Redesigning a minibinder for a 2-oxoacid dehydrogenase acyltransferase domain

The target is a 2-oxoacid dehydrogenase acyltransferase catalytic domain-containing protein from Actinomycetota.

Target sequence: MSLSPMRRAVAATMTASAAIPQFTLEARADASAARQHAGDISVEDVVIAAAAQALTRHRRLNASFGDSIEEHPEINIGVAIAVDDGIVAPAVRDADQLTIAGIRKERRRLVDTARAGTLRPAELYSATFTISNLGAHRIRRFHALVIPPQAAILAVGALDRRNRLWLSLSVDHRVTDGVPAARFLTDVVDTIEGGLG

Starting minibinder sequence: MMSPRSMARLISENIDNPEFVENFVAFVAVHVNGGKVKVGGAEVSTPEDKRIALKYYEKLKEFVEKLPPSPGKDKILKALDEVIKELE

The predicted pose of the binder on its target:
Amino acid sequence: MSLSPMRRAVAATMTASAAIPQFTLEARADASAARQHAGDISVEDVVIAAAAQALTRHRRLNASFGDSIEEHPEINIGVAIAVDDGIVAPAVRDADQLTIAGIRKERRRLVDTARAGTLRPAELYSATFTISNLGAHRIRRFHALVIPPQAAILAVGALDRRNRLWLSLSVDHRVTDGVPAARFLTDVVDTIEGGLG
Amino acid sequence: MMSPRSMARLISENIDNPEFVENFVAFVAVHVNGGKVKVGGAEVSTPEDKRIALKYYEKLKEFVEKLPPSPGKDKILKALDEVIKELE
């Protein structure tokens, strides 16, 4: 039996990722303040907002490696979504320019569109950074593979009973190094712990 | 998805790996099901969808054409030509 087109796409992407020299940093964030947001704002929406804001201050994490290091002017946060026989990471476009409510609205729309199989080229082709969240599946922490051409991916674990969560940042070591990446991850953690201000 | 330049560089770095080439060819292959057209994991249903996807794959082909000759290059160019033909 042949692989589905989606499974083939995942395989091609992960084969390409294996050639990237990657390192991973882990940090735990106290999400207690962030969980007090009104409405249907999820922890995932908080993490997307925090990452988008930190990327405005840490541009090298919003880059790709090629003939040179290309830092992207737009900040489009890919959201990993499980679909039939695969995974897609369509983008919340211009995430740094959205309110957290706008991020939630776009994330929910992308989930519905992905599951309906109606994602468009602009949504699929535009991510500059990715967040993968396995918290709903009780995974405490995990290391995600960088999705080429992006330089980094942030893995989000489940909340524990003290409202803390692990964040694991995987980074293309050709694009940046441990200290700049640690400053970015710390900025994300601080933003979450401050409840997004 | 990578910019066409970054994707072409990745192809260049993996062009001699038969598994990579086969997976890439399968990934970009055109699929039609129930009147829906999918290319590279995206539904292409409007003229704007076609324009965006076509621009991407035409630029990718330009970069791949500049790679040294190899069996992998030939297979990838053939797959890209089929995609471009469907999107035109």
């Amino acid at each position: 039996m042949s692989l589905s087109p989606m499974r083939r796409a995942v395989a091609a992407t992960m084969t390409a990722s294996a050639a990237i020299p990657q390192f991973t940093l882990e940090a735990r964030a106290d999400a207690s303040a962030a969980r007090q947001h009104a409405g249907d704002i999820s922890v995932e929406d908080v993490v997307i907002a925090a990452a988008a804001q930190a990327l405005t201050r840490h541009r090298r994490l919003n880059a790709s490696f090629g003939d040179s290091i290309e830092e992207h002017p737009e900040i489009n946060i890919g959201v990993a979504i499980a679909v039939d026989d695969g995974i897609v990471a369509p983008a919340v476009r211009d995430a740094d320019q959205l309110t957290i409510a706008g991020i939630r609205k776009e994330r929910r729309r992308l989930v519905d569109t992905a599951r309906a199989g109606t994602l468009r080229p602009a949504e699929l082709y535009s991510a500059t950074f990715t967040i993968s969240n396995l918290g709903a599946h009780r995974i405490r922490r995990f290391h995600a593979l960088v999705i080429p051409p992006q330089a980094a991916i942030l893995a989000v674990g489940a909340l524990d009973r003290r409202n803390r969560l692990w964040l694991s940042l995987s980074v293309d070591h050709r694009v940046t190094d441990g200290v700049p990446a640690a400053r970015f991850l710390t900025d994300v953690v601080d933003t979450i712990e401050g409840g997004l201000g | 998805m990578m910019s066409p330049r970054s994707m072409a560089r990745l192809i260049s770095e993996n062009i001699d790996n038969p598994e990579f080439v086969e997976n890439f060819v399968a990934f970009v292959a055109v699929h039609v099901n129930g009147g829906k057209v999918k290319v590279g994991g995206a539904e292409v249903s409007t003229p704007e969808d076609k324009r965006i996807a076509l621009k991407y794959y035409e630029k990718l082909k330009e970069f791949v054409e500049k790679l040294p000759p190899s069996p992998g290059k030939d297979k990838i160019l053939k797959a890209l030509d089929e995609v471009i033909k469907e999107l035109e």

All structures and outcomes here are computed predictions, with no experimental check.

Is H31F a predicted improvement or a regression over the starting design? Neither; it performs about on par. The binder's His31, in its first strand, rests against target Pro5, whereas phenylalanine there finds no lasting partner. The histidine contact therefore seems to contribute little. The starting design remains the reference, the best design so far and the base for further changes.

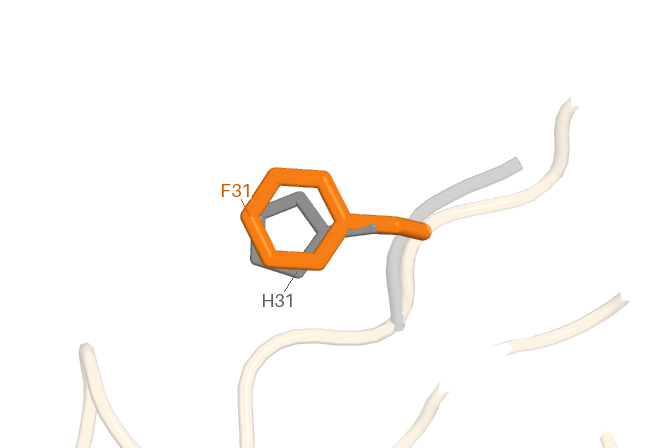
H31F, with the old binder laid onto the new pose and no target residue near enough to draw; close-ups show old side chains in gray, new ones in orange and target residues in blue. These views use one predicted model apiece and draw its polar contacts as dashes; the text goes by what most predictions agree on, which may be fewer bonds.

Gain, loss or no change from R5Y/G40I? A predicted loss. Arg5, in the binder's first helix, forms a salt bridge with target Asp67, and the binder's loop residue Gly40 grazes target Tyr125. With both changed, the binder cannot be placed reliably. Removing the charge or crowding the glycine loop could be responsible, and neither change is kept.

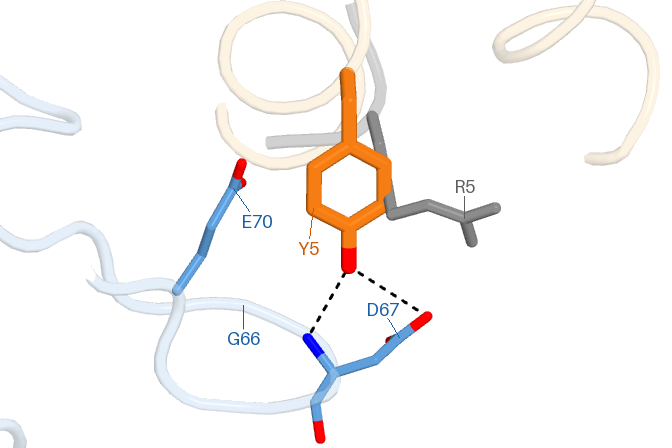
R5Y with target Gly66, Asp67 and Glu70.

Would K38F/E43L be worth keeping? Yes, predicted binding improves. In the binder's second strand, Phe38 only brushes target Gly117, as lysine does. In the following loop, Leu43 retains glutamate's contact with target Thr118 and its backbone hydrogen bond to Leu119, and also leans against Arg120. Leucine may suit the hydrocarbon stem of that arginine, though neither change is tested alone. Elsewhere, binder Met2 trades target Pro148 for Ala127, Thr128 and Gln150. This design becomes the reference.

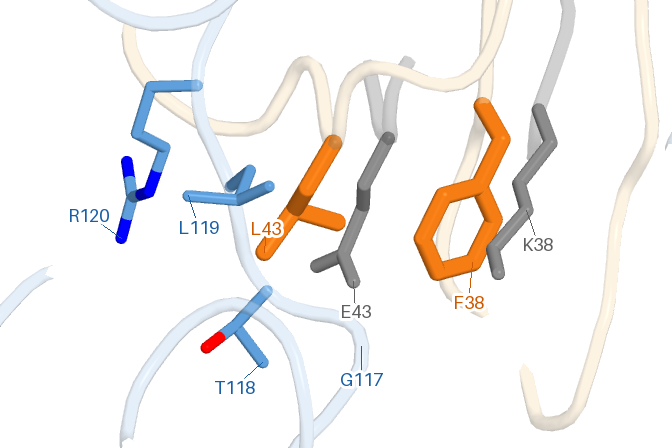
K38F/E43L with target Gly117, Thr118, Leu119 and Arg120.

Would D49V hurt the binder's grip on the target? Yes, it is predicted to weaken binding sharply. Asp49, in the binder's third helix, lies against target Arg120 and Pro121 and makes a salt bridge with the arginine. With valine, no dependable binding arrangement emerges. A branched, nonpolar side chain probably cannot reproduce the fit of a short acidic one, so aspartate stays.

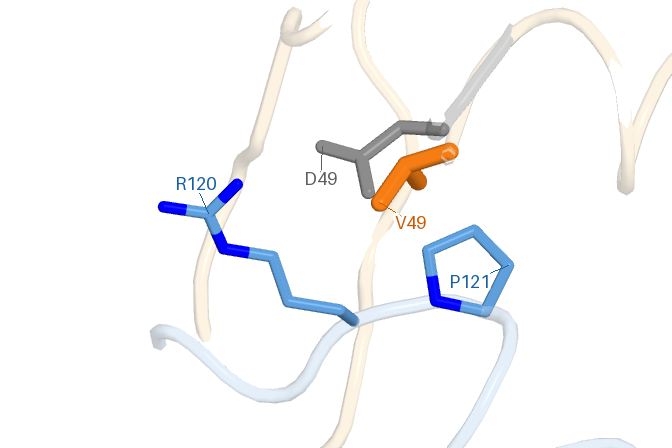
D49V laid onto the reference pose, with target Arg120 and Pro121.

Should we expect M7L/V30D to leave binding intact, or change it? Change it, for the worse, according to the prediction. Met7, in the binder's first helix, touches target Pro149, a contact leucine fails to hold. Binder loop position 30 has no stable partner as valine or aspartate. The binder shifts, and its Met2 leaves target Ala127, Thr128 and Pro149 for Ala9, Ala12 and Thr13. Methionine's reach may matter at position 7, or the new charge may disturb the binder itself. Both changes are dropped.

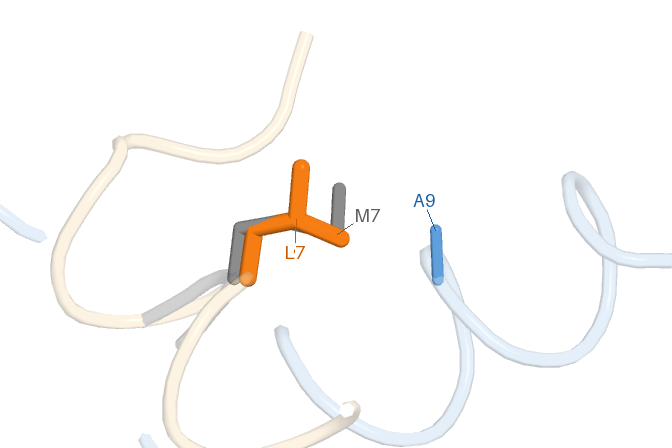
M7L, with the old binder laid onto the new pose and target Ala9 drawn.

Can we order R5A/D49I without worrying about losing binding? No, predicted binding drops steeply. In this reference, binder Arg5 only skims target Asp67, Ser68 and Glu70, while binder Asp49 pairs with target Arg120. The new design's position on the target is uncertain. Given the valine result, isoleucine at 49 is the likelier cause, though R5A may contribute. The reference stands.

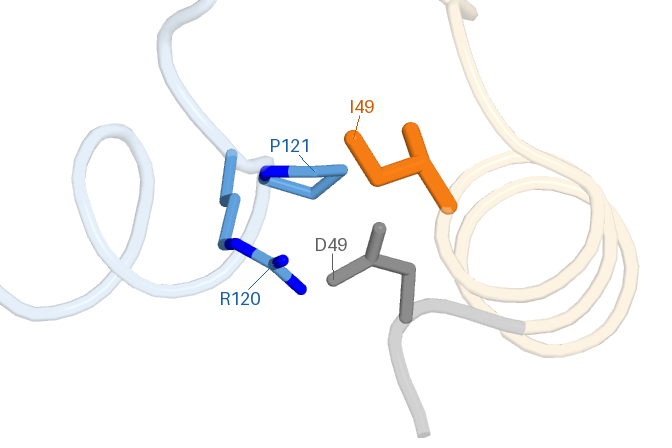
D49I with target Arg120 and Pro121.

Is D49F/Y56E an improvement or a regression over the reference? A large predicted regression. Phenylalanine removes the acid facing target Arg120, while glutamate replaces binder Tyr56, a third-helix residue in light contact with target Tyr125. The resulting complex is too uncertain for its contacts to be read. Losing Asp49 could be explanation enough, but the two effects cannot be separated, and neither change goes forward.

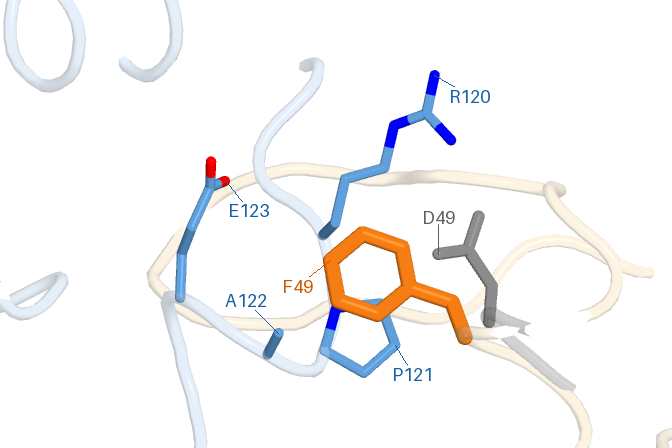
D49F laid onto the reference pose, with target Arg120, Pro121, Ala122 and Glu123.

Gain, loss or no change from R9Y? A large predicted gain. Arg9, in the binder's first helix, touches target Gly66 and forms a salt bridge with Asp67. Tyrosine gives up the charge pair but lies along target Phe65, Gly66 and Asp67 together. A flat ring plausibly covers this loop better than a flexible charged chain does. Binder Met2 also moves from target Ala127, Thr128 and Gln150 to Tyr125. R9Y joins K38F/E43L in the new reference.

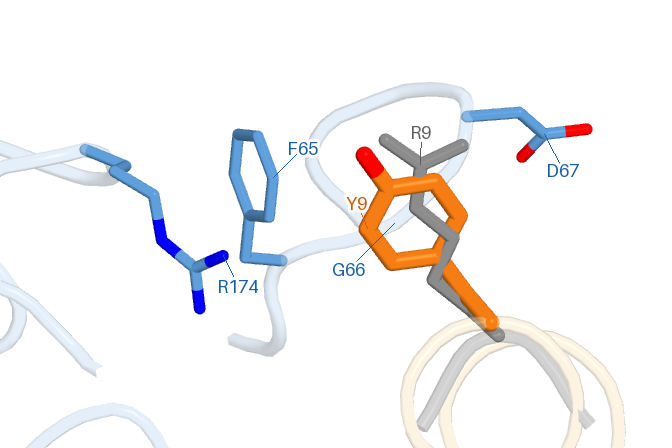
R9Y with target Phe65, Gly66, Asp67 and Arg174.

If D49W were adopted, would it be worth keeping? No, predicted binding declines severely. Tryptophan puts a bulky, uncharged ring system where the binder's small aspartate meets target Arg120 and Pro121, and the binder no longer docks convincingly. Trading a salt bridge for a ring, favorable at position 9, apparently does not suit this site.

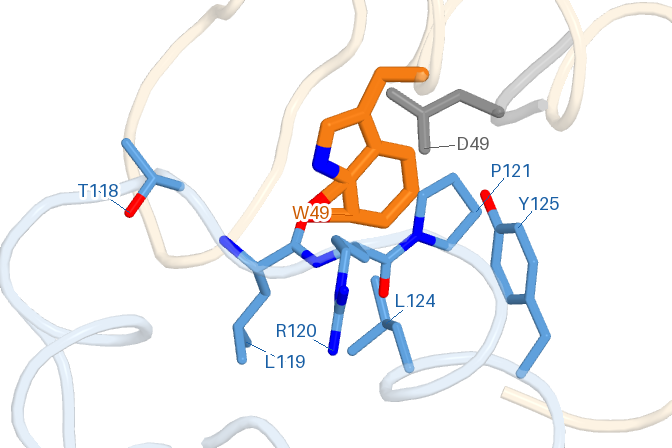
D49W with nearby target residues, including Arg120, Pro121, Leu124 and Tyr125.

Would I11L/D49E hurt the binder's grip? Yes, the modelled grip is much weaker. Position 11, in the binder's first helix, has no consistent target contact with either side chain. Glu49 retains both the salt bridge to target Arg120 and the contact with Pro121. The losses appear elsewhere: binder Met2 leaves target Tyr125, and binder Arg5 and Tyr9 both lose target Asp67. The longer acid may displace the binder, or Leu11 may alter its internal packing. The pair is set aside.

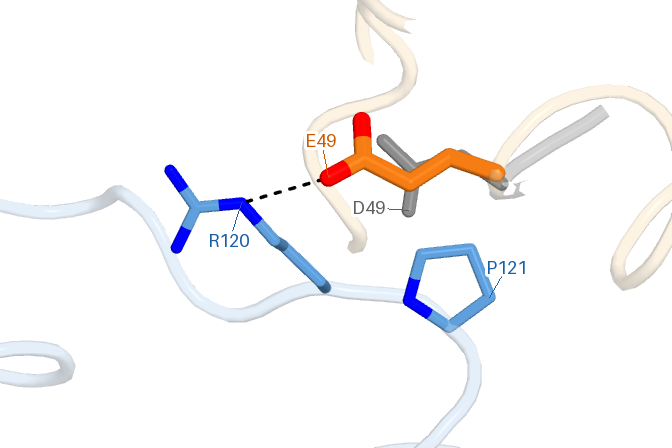
D49E in the I11L/D49E design, with target Arg120 and Pro121.

Should we expect E13I to leave binding intact, or change it? Change it, and much for the worse in the prediction. Glu13, in the binder's first helix, forms a salt bridge with target Arg174, while isoleucine holds on to nothing. Binder Met2, Met7 and Tyr9 also lose target Tyr125, Pro149 and Asp67, respectively. The charge pair seems to help seat the whole helix, and Glu13 stays.

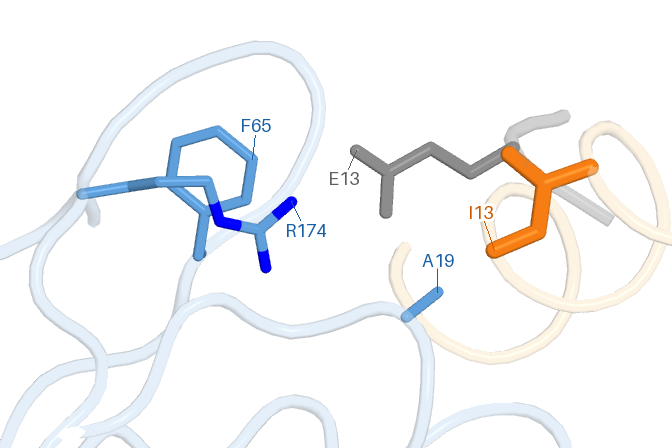
E13I with target Ala19, Phe65 and Arg174.

Can we order D49E alone without worrying about losing binding? No, binding is expected to fall heavily. Glutamate again preserves the contacts with target Arg120 and Pro121, including the salt bridge, yet binder Met2, Tyr9 and Ile52 lose target Tyr125, Asp67 and Ala122, respectively. D49E thus causes a large loss without I11L. Charge alone appears insufficient: one extra methylene group may push the two surfaces out of register. The reference keeps Asp49.

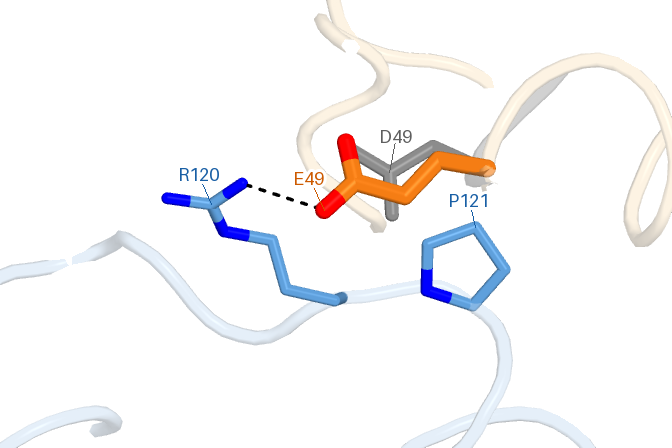
D49E alone, with target Arg120 and Pro121.

Is Y9F/F27L an improvement or a regression? A predicted regression. Binder Phe9 still covers target Phe65, Gly66 and Asp67, and Leu27, in the binder's second helix, still meets target Ala9. Only the contact between binder Phe20 and target Ala12 disappears. The tyrosine hydroxyl or the larger ring at 27 may matter, but the contacts do not settle which. Both changes are discarded.

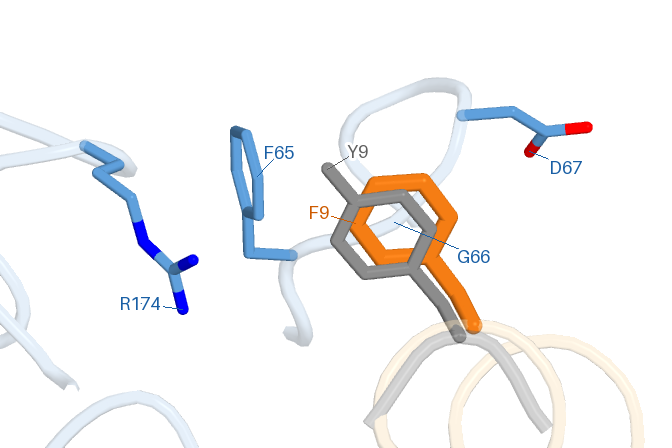
Y9F with target Phe65, Gly66, Asp67 and Arg174.

Gain, loss or no change from I52M? A loss in computed binding. In the binder's third helix, methionine reaches target Pro121 and Ala122 just as isoleucine does, while binder Tyr9 slips off target Asp67. The local contacts do not explain the result, though the stiffer, branched isoleucine may give a better-defined fit. Ile52 remains.

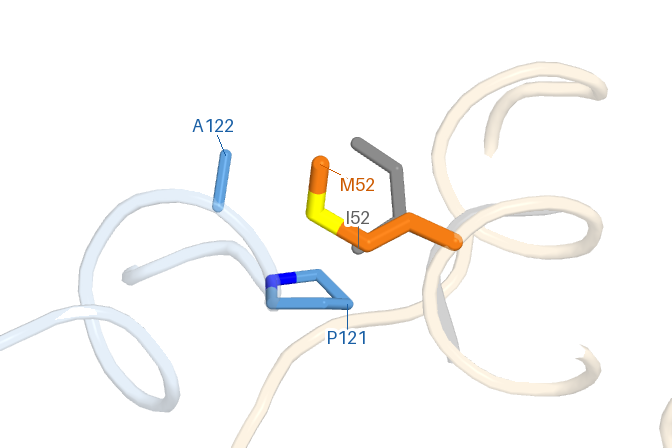
I52M with target Pro121 and Ala122.

Would S6Y be worth keeping? No, predicted binding declines. Ser6, in the binder's first helix, hydrogen-bonds to target Glu70 and sits against Pro149. Tyrosine does both and also reaches target Ser64 and His72. However, binder Ser3 loses its hydrogen bond to target Glu70, binder Arg5 loses its salt bridge to target Asp67, and binder Met2 swaps target Tyr125 for His72 and Thr128. The larger side chain seems to gain its contacts at its neighbors' expense.

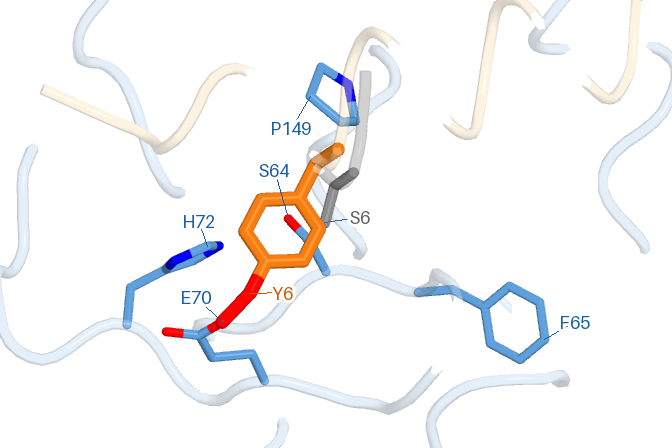
S6Y with target Ser64, Phe65, Glu70, His72 and Pro149.

Would V39Y/S45W hurt the binder's grip? Yes, predicted binding weakens greatly. Both are binder loop positions: Val39 makes a backbone hydrogen bond to target Tyr125, and Ser45 hydrogen-bonds to target Arg120. With two large aromatics there, no trustworthy placement is found. Crowding or the loss of serine's hydroxyl could be responsible, and neither change is retained.

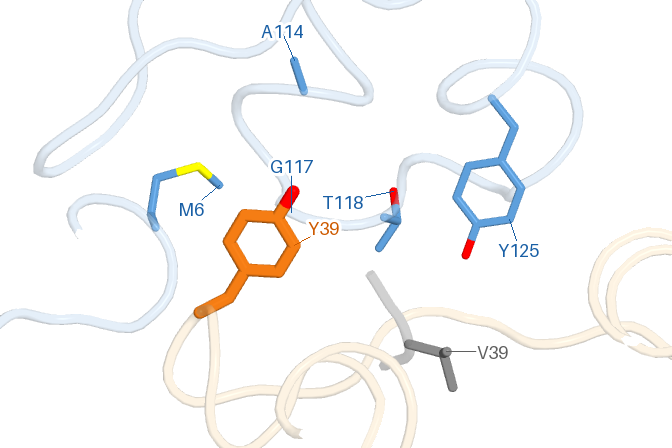
V39Y laid onto the reference pose, with target Met6, Ala114, Gly117, Thr118 and Tyr125.

Should we expect L10F to leave binding intact, or change it? Change it, for the better, as modelled. In the binder's first helix, phenylalanine contacts target Ala16 and Pro148, as leucine does, and may fill this nonpolar patch more fully. Binder Met2 gains target Ser126, while binder Asn14, Phe20 and Ala26 lose target Ala16, Ala12 and Arg8, respectively, so the contacts alone do not account for the gain. L10F is carried forward.

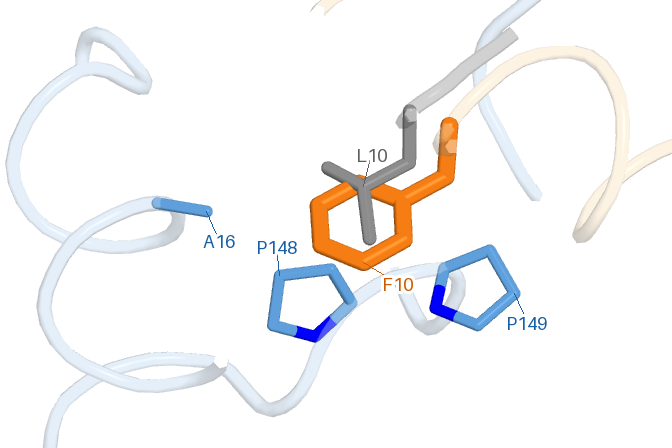
L10F with target Ala16, Pro148 and Pro149.

The best design overall is R9Y/L10F/K38F/E43L, predicted to bind far better than the start, with a confidently modelled interface.

Final sequence: MMSPRSMAYFISENIDNPEFVENFVAFVAVHVNGGKVFVGGALVSTPEDKRIALKYYEKLKEFVEKLPPSPGKDKILKALDEVIKELE

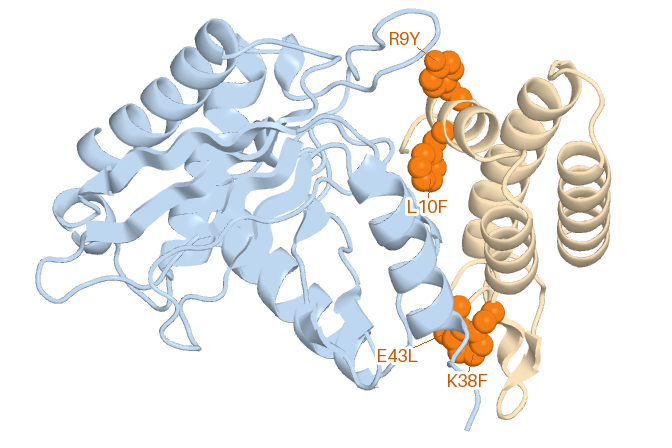
The final complex, with the target in pale blue, the binder in pale orange and the side chains changed from the start as orange spheres.

On the binder's first helix, the predictions favor aromatic side chains flanked by polar anchors: tyrosine at 9 over target Phe65 to Asp67, phenylalanine at 10 against target Ala16 and Pro148, a small serine at 6 for target Glu70, and glutamate at 13 for target Arg174. Around target Arg120 and Pro121, they favor aspartate at binder position 49 over every replacement tried, along with isoleucine at 52. They also favor hydrophobic Phe38 and Leu43 as a pair, with the binder's loop keeping its hydrogen bonds to target Leu119, Arg120 and Tyr125.

The predictions argue most strongly against making binder position 49 longer or nonpolar, removing the acid at 13, and placing bulky rings at 39 and 45 together. They also disfavor tyrosine at 6 and methionine at 52, where local contacts survive but others across the interface are lost.